# Changing a nanobody against ribosomal protein L7Ae

The starting design is a nanobody whose three binding loops sit against a mostly helical face of the 50S ribosomal protein L7Ae from Spiroplasma. All structures and outcomes here are computed predictions, untested by experiment.

Target sequence: MGLDLDKILGSLGIISSTGKLIYGSKLFDQIKSQKVKIIFTTSDMGKSQLKKINDKANFYNVKIINNLFDSEKLSKAIGKTNIKSVGVSDENFVKLLLNKIE

Starting nanobody: DVQLVESGGGLVQAGGSLGLSCAASGTISDIDGMGWYRQAPGKQREMVATSVEGGVTTYADSAKGRFTISRDNAKNTVYLQMNSLKPEDTAVYYCNYVRMASDMRLLTYWGQGTQVTVSS

Numbering runs sequentially along each chain, and residues belong to the nanobody unless marked as the target's. CDR1 meets target K7 and G10, while CDR2 covers a patch that includes target I14, F93 and K100. CDR3 follows the target helix from D6 to S17 and reaches target K76 and A77. Framework Y37 hydrogen-bonds to the backbone of target S17.

## I to L at position 31

Does moving a branch on this CDR1 side chain matter?

The change is predicted to be deleterious. I31 rests against target K7 and G10, whereas leucine meets target G10 and I14, suggesting that shape matters even at equal size.

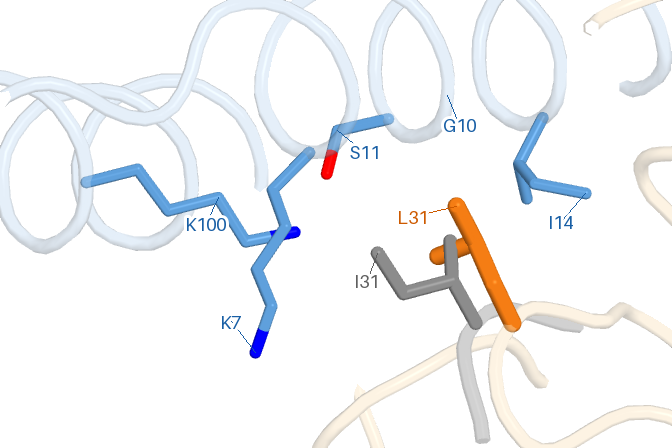
I to L at position 31, old side chain gray and new orange, with target K7, G10 and I14 among the blue residues. Here and below, any dashes link polar atoms that lie close in one sampled model; only those that persist from model to model count as bonds in the text.

## V to S at position 98

What happens when CDR3 gains a hydroxyl?

This variant is predicted to be beneficial and becomes the parent. Valine lies against target I14 and S17. Serine hydrogen-bonds to target S17, plausibly suiting that polar neighbor better, and L106 now touches the same residue.

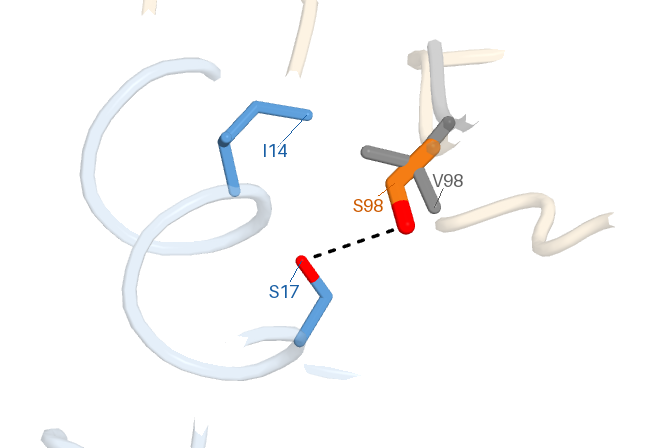
V to S at position 98, with target I14 and S17.

## E to S at position 53

Can serine replace this CDR2 glutamate?

The prediction is strongly deleterious. E53 hydrogen-bonds to target S11, leans on target L96 and forms a salt bridge with target K100. The short, uncharged serine keeps no lasting contact.

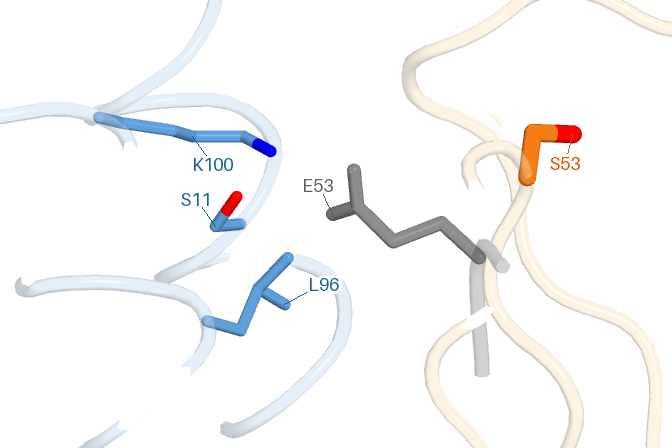
E to S at position 53, with target S11, L96 and K100.

## E to R at position 53

What about a long, positive side chain?

Arginine is predicted to be strongly deleterious. The nanobody can no longer be placed reliably on the target, so repulsion from target K100, the glutamate's partner, is only an inference.

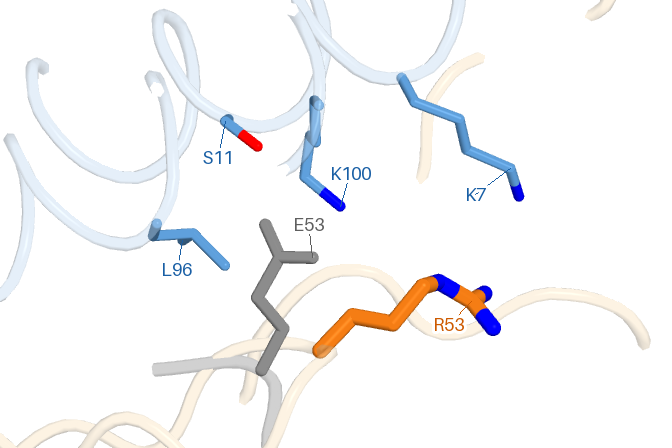
E to R at position 53, with target K7, S11, L96 and K100.

## Y to N at position 59

Does this CDR2 position need a ring?

Removing it is predicted to be neutral, and the parent stays. Both residues only graze target K20, so there seems little to lose.

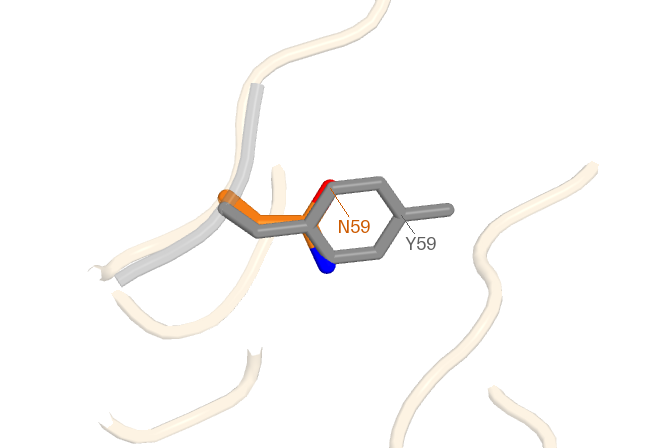
Y to N at position 59, with no target residue near enough to draw.

## R to V at position 105

How does valine fare in place of this CDR3 arginine?

It is predicted to be strongly deleterious. Both residues touch target K76. Elsewhere, T58 loses a hydrogen bond to target D90 and M100 gains contact with target G13, but these shifts do not clearly explain so large an effect.

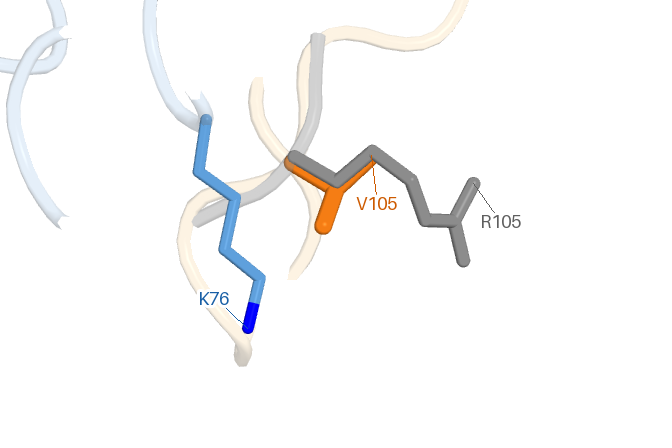
R to V at position 105, with target K76.

## G to S at position 55 and L to P at position 106

What comes of changing CDR2 and CDR3 together?

The pair is predicted to be beneficial, and both are carried forward. Position 55 has no stable target contact before or after. L106 touches target G13, S17 and I78, while proline sits against target G79.

T58 also gains contact with target T18, M100 reaches target G13, and the Y59 backbone hydrogen-bonds to target K20. Proline may stiffen CDR3 and adjust the nanobody's seating, but neither change can be credited alone.

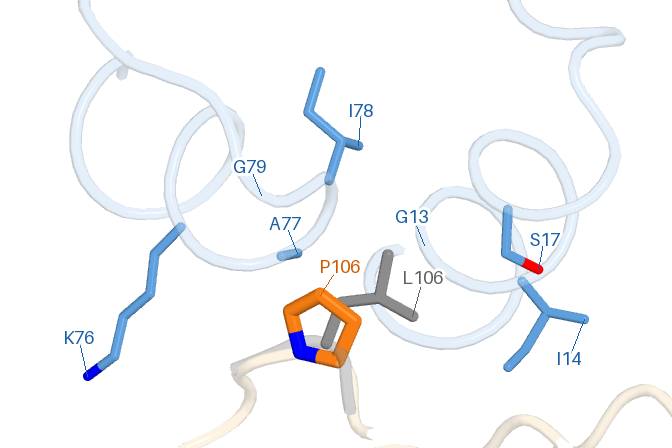
L to P at position 106, with target residues including G13, S17, I78 and G79.

## P to G at position 106

Can glycine stand in for the new proline?

The swap is predicted to be deleterious. Contact with target G79 gives way to a faint brush with target K76 and A77, and T58 leaves target T18. A more flexible loop may be responsible.

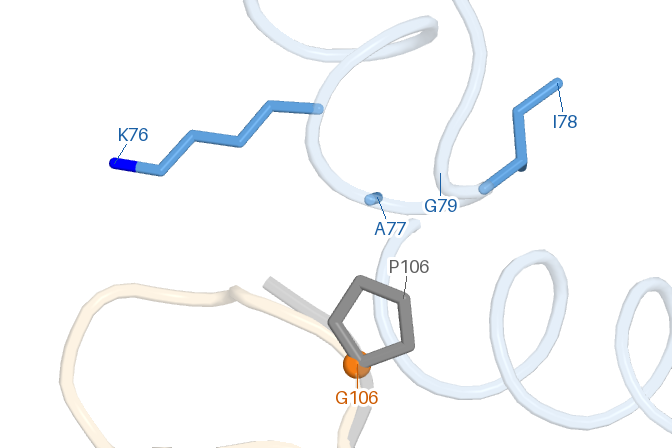
P to G at position 106, with target K76, A77, I78 and G79.

## E to K at position 53

How does lysine compare with glutamate?

It is predicted to be strongly deleterious. As with arginine, no dependable bound arrangement emerges. All three replacements remove the negative charge beside target K100, which suggests that the salt bridge and its neighboring contacts anchor CDR2.

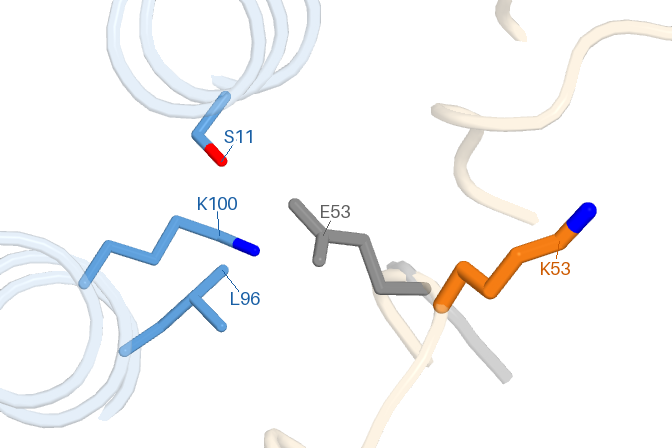
E to K at position 53, with target S11, L96 and K100.

## S to H at position 98

Is there room for a polar ring?

Histidine is predicted to be neutral, so serine stays. In this parent, S98 only skims target I14 and S17. Histidine rests on target S17 and P106 gains target A77, but T58 loses target T18, perhaps an even trade.

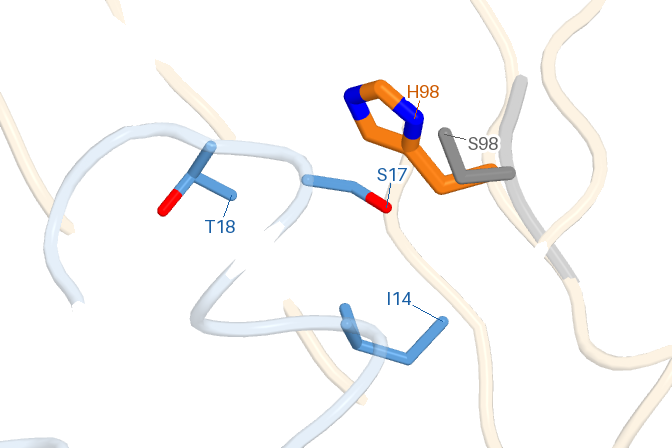
S to H at position 98, with target I14, S17 and T18.

## G to E at position 33

What if this CDR1 glycine acquires a side chain?

The result is predicted to be strongly deleterious. Glycine scarcely reaches target I14, while glutamate presses on target I14 and T18. T58 loses target T18 and Y59 loses its backbone bond to target K20, suggesting that CDR2 is pushed away.

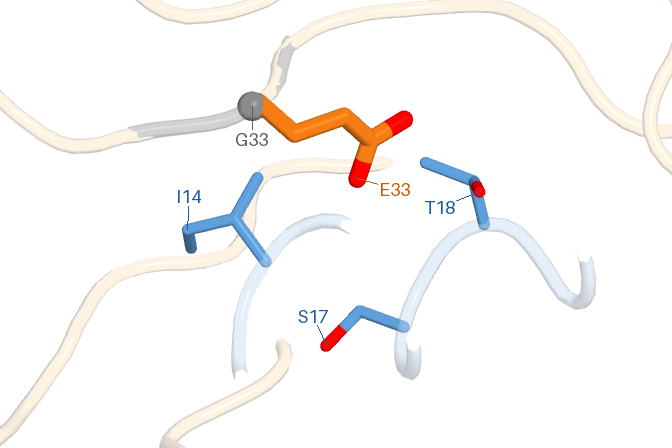
G to E at position 33, with target I14, S17 and T18.

## T to L at position 57 and M to R at position 104

What do a CDR2 leucine and a CDR3 arginine do together?

They are predicted to be neutral, and neither is kept. Position 57 bonds to target N92 through its backbone with either side chain. M104 touches target D6 and L9, and arginine gives up the latter while forming a salt bridge with the former. T58 gains a hydrogen bond to target K20, and M100 loses target I14.

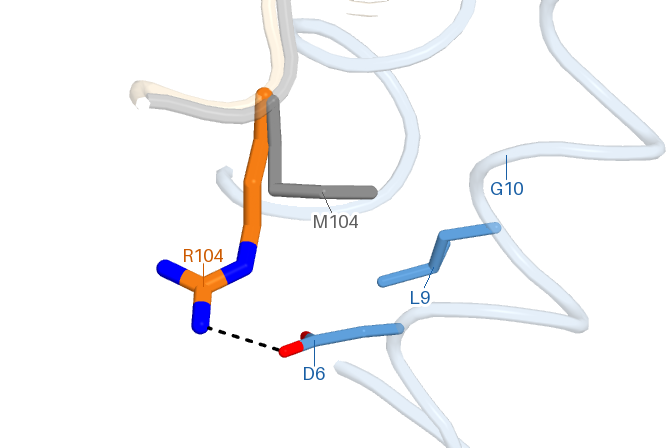
M to R at position 104, with target D6, L9 and G10.

## M to K at position 104

What does a positive charge here do alone?

Lysine is also predicted to be neutral, leaving methionine in place. Its salt bridge to target D6 may be offset by lost contacts: its own with target L9, those of M100 with target G13 and I14, and the D103 backbone bond to target K76.

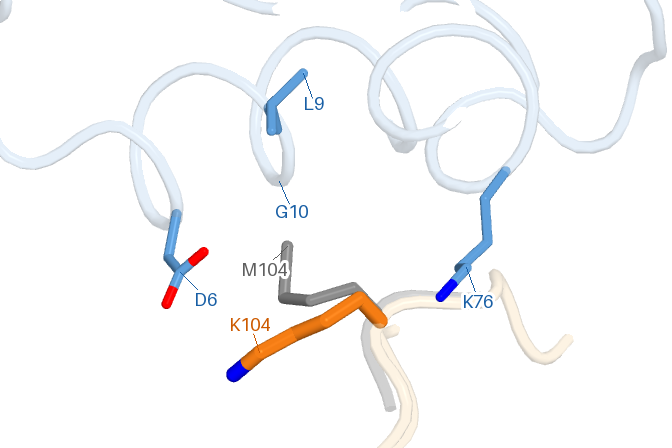
M to K at position 104, with target D6, L9, G10 and K76.

## Y to R at position 59

Does arginine make a difference here?

The prediction is neutral, and tyrosine remains. Both residues hydrogen-bond to target K20 through the backbone, which probably makes the side chain unimportant.

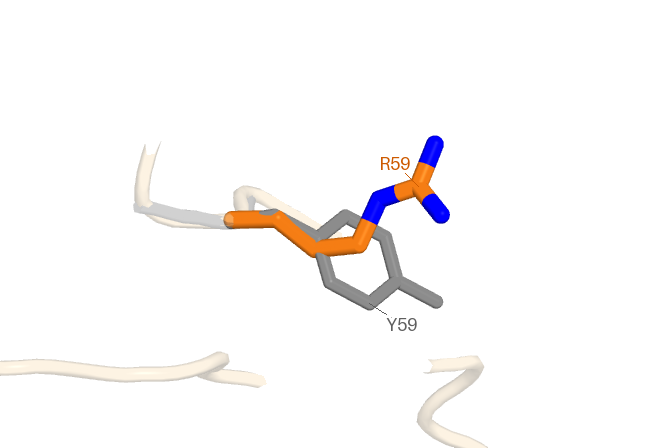
Y to R at position 59, with no target residue close enough to show.

## I to V at position 31

Can this side chain lose a carbon?

The trim is predicted to be neutral and is not kept. Valine holds target G10 but leaves target K7, which forms a salt bridge with D30, while M100 loses target I14. Unlike leucine, valine shares isoleucine's branch near the backbone, which may explain the tolerance.

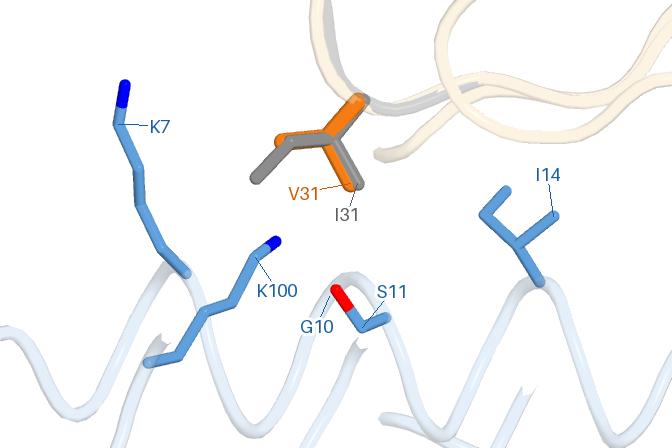
I to V at position 31, with target residues including K7, G10 and I14.

## T to E at position 58

How does an acid fare at this CDR2 position?

It is predicted to be deleterious. Threonine touches target T18 and F93 and hydrogen-bonds to target D90. Glutamate keeps target F93 and forms a salt bridge with target K20, but sits near the negative target D90. That repulsion, plus lost backbone bonds from T57 to target N92 and Y59 to target K20, probably outweighs the bridge.

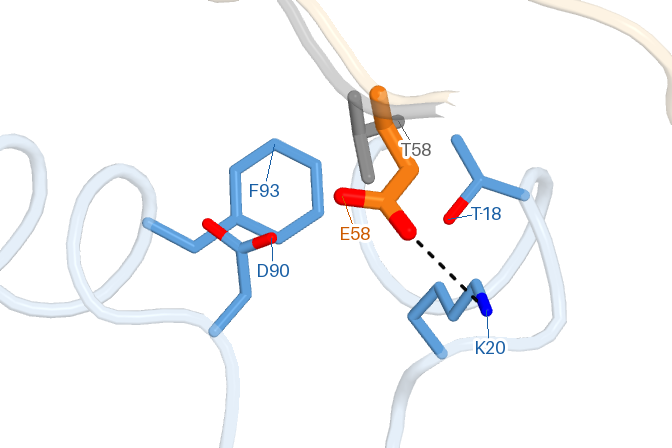
T to E at position 58, with target T18, K20, D90 and F93.

## G to F at position 33

Does a hydrophobic ring behave differently from glutamate?

Phenylalanine, too, is predicted to be strongly deleterious. It meets target I14 and T18, where glycine hardly reaches, but Y37 loses its bond to target S17, T50 leaves target T18 and V52 leaves target I14. Since charged and hydrophobic replacements fare alike, bulk is the likely problem.

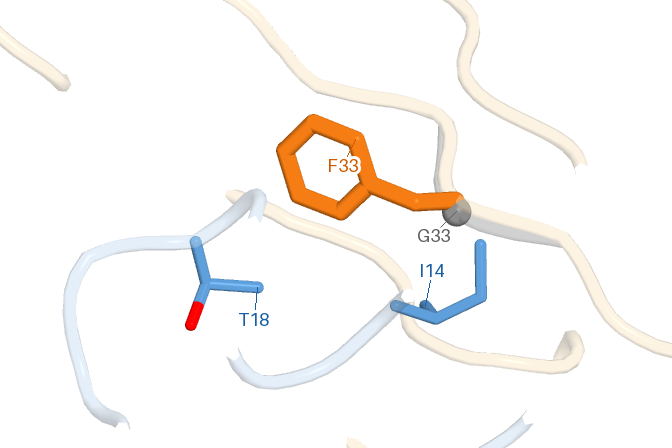
G to F at position 33, with target I14 and T18.

## The final design

The best design carries G to S at position 55, V to S at position 98 and L to P at position 106. Together these are predicted to be strongly beneficial relative to the start, and the interface is modelled with confidence.

Final sequence: DVQLVESGGGLVQAGGSLGLSCAASGTISDIDGMGWYRQAPGKQREMVATSVEGSVTTYADSAKGRFTISRDNAKNTVYLQMNSLKPEDTAVYYCNYSRMASDMRPLTYWGQGTQVTVSS

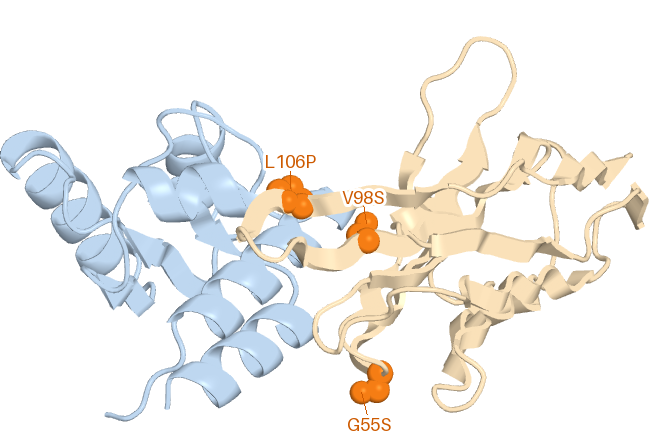
The final complex, with the target pale blue, the nanobody pale orange and side chains that differ from the start as orange spheres.

## What does this target want from a binder?

The predictions favor a CDR2 with glutamate at 53, facing target S11 and K100, and threonine at 58, beside target D90. V52 and V56 cover target F93, and M100 lies along the target helix around G13, though these positions are never varied.

They also favor glycine at 33, isoleucine or valine at 31, a polar residue at 98, arginine at 105 and proline at 106, which arrives together with serine at 55. Positions 57 and 59 bond through their backbones and tolerate the replacements tried, while 104 accepts methionine or a long, positive side chain.

The predictions argue against replacing E53 or R105, adding bulk at 33, placing an acid near target D90, or using leucine at 31 or glycine at 106. A new salt bridge brings no predicted gain here when existing contacts are lost along with it.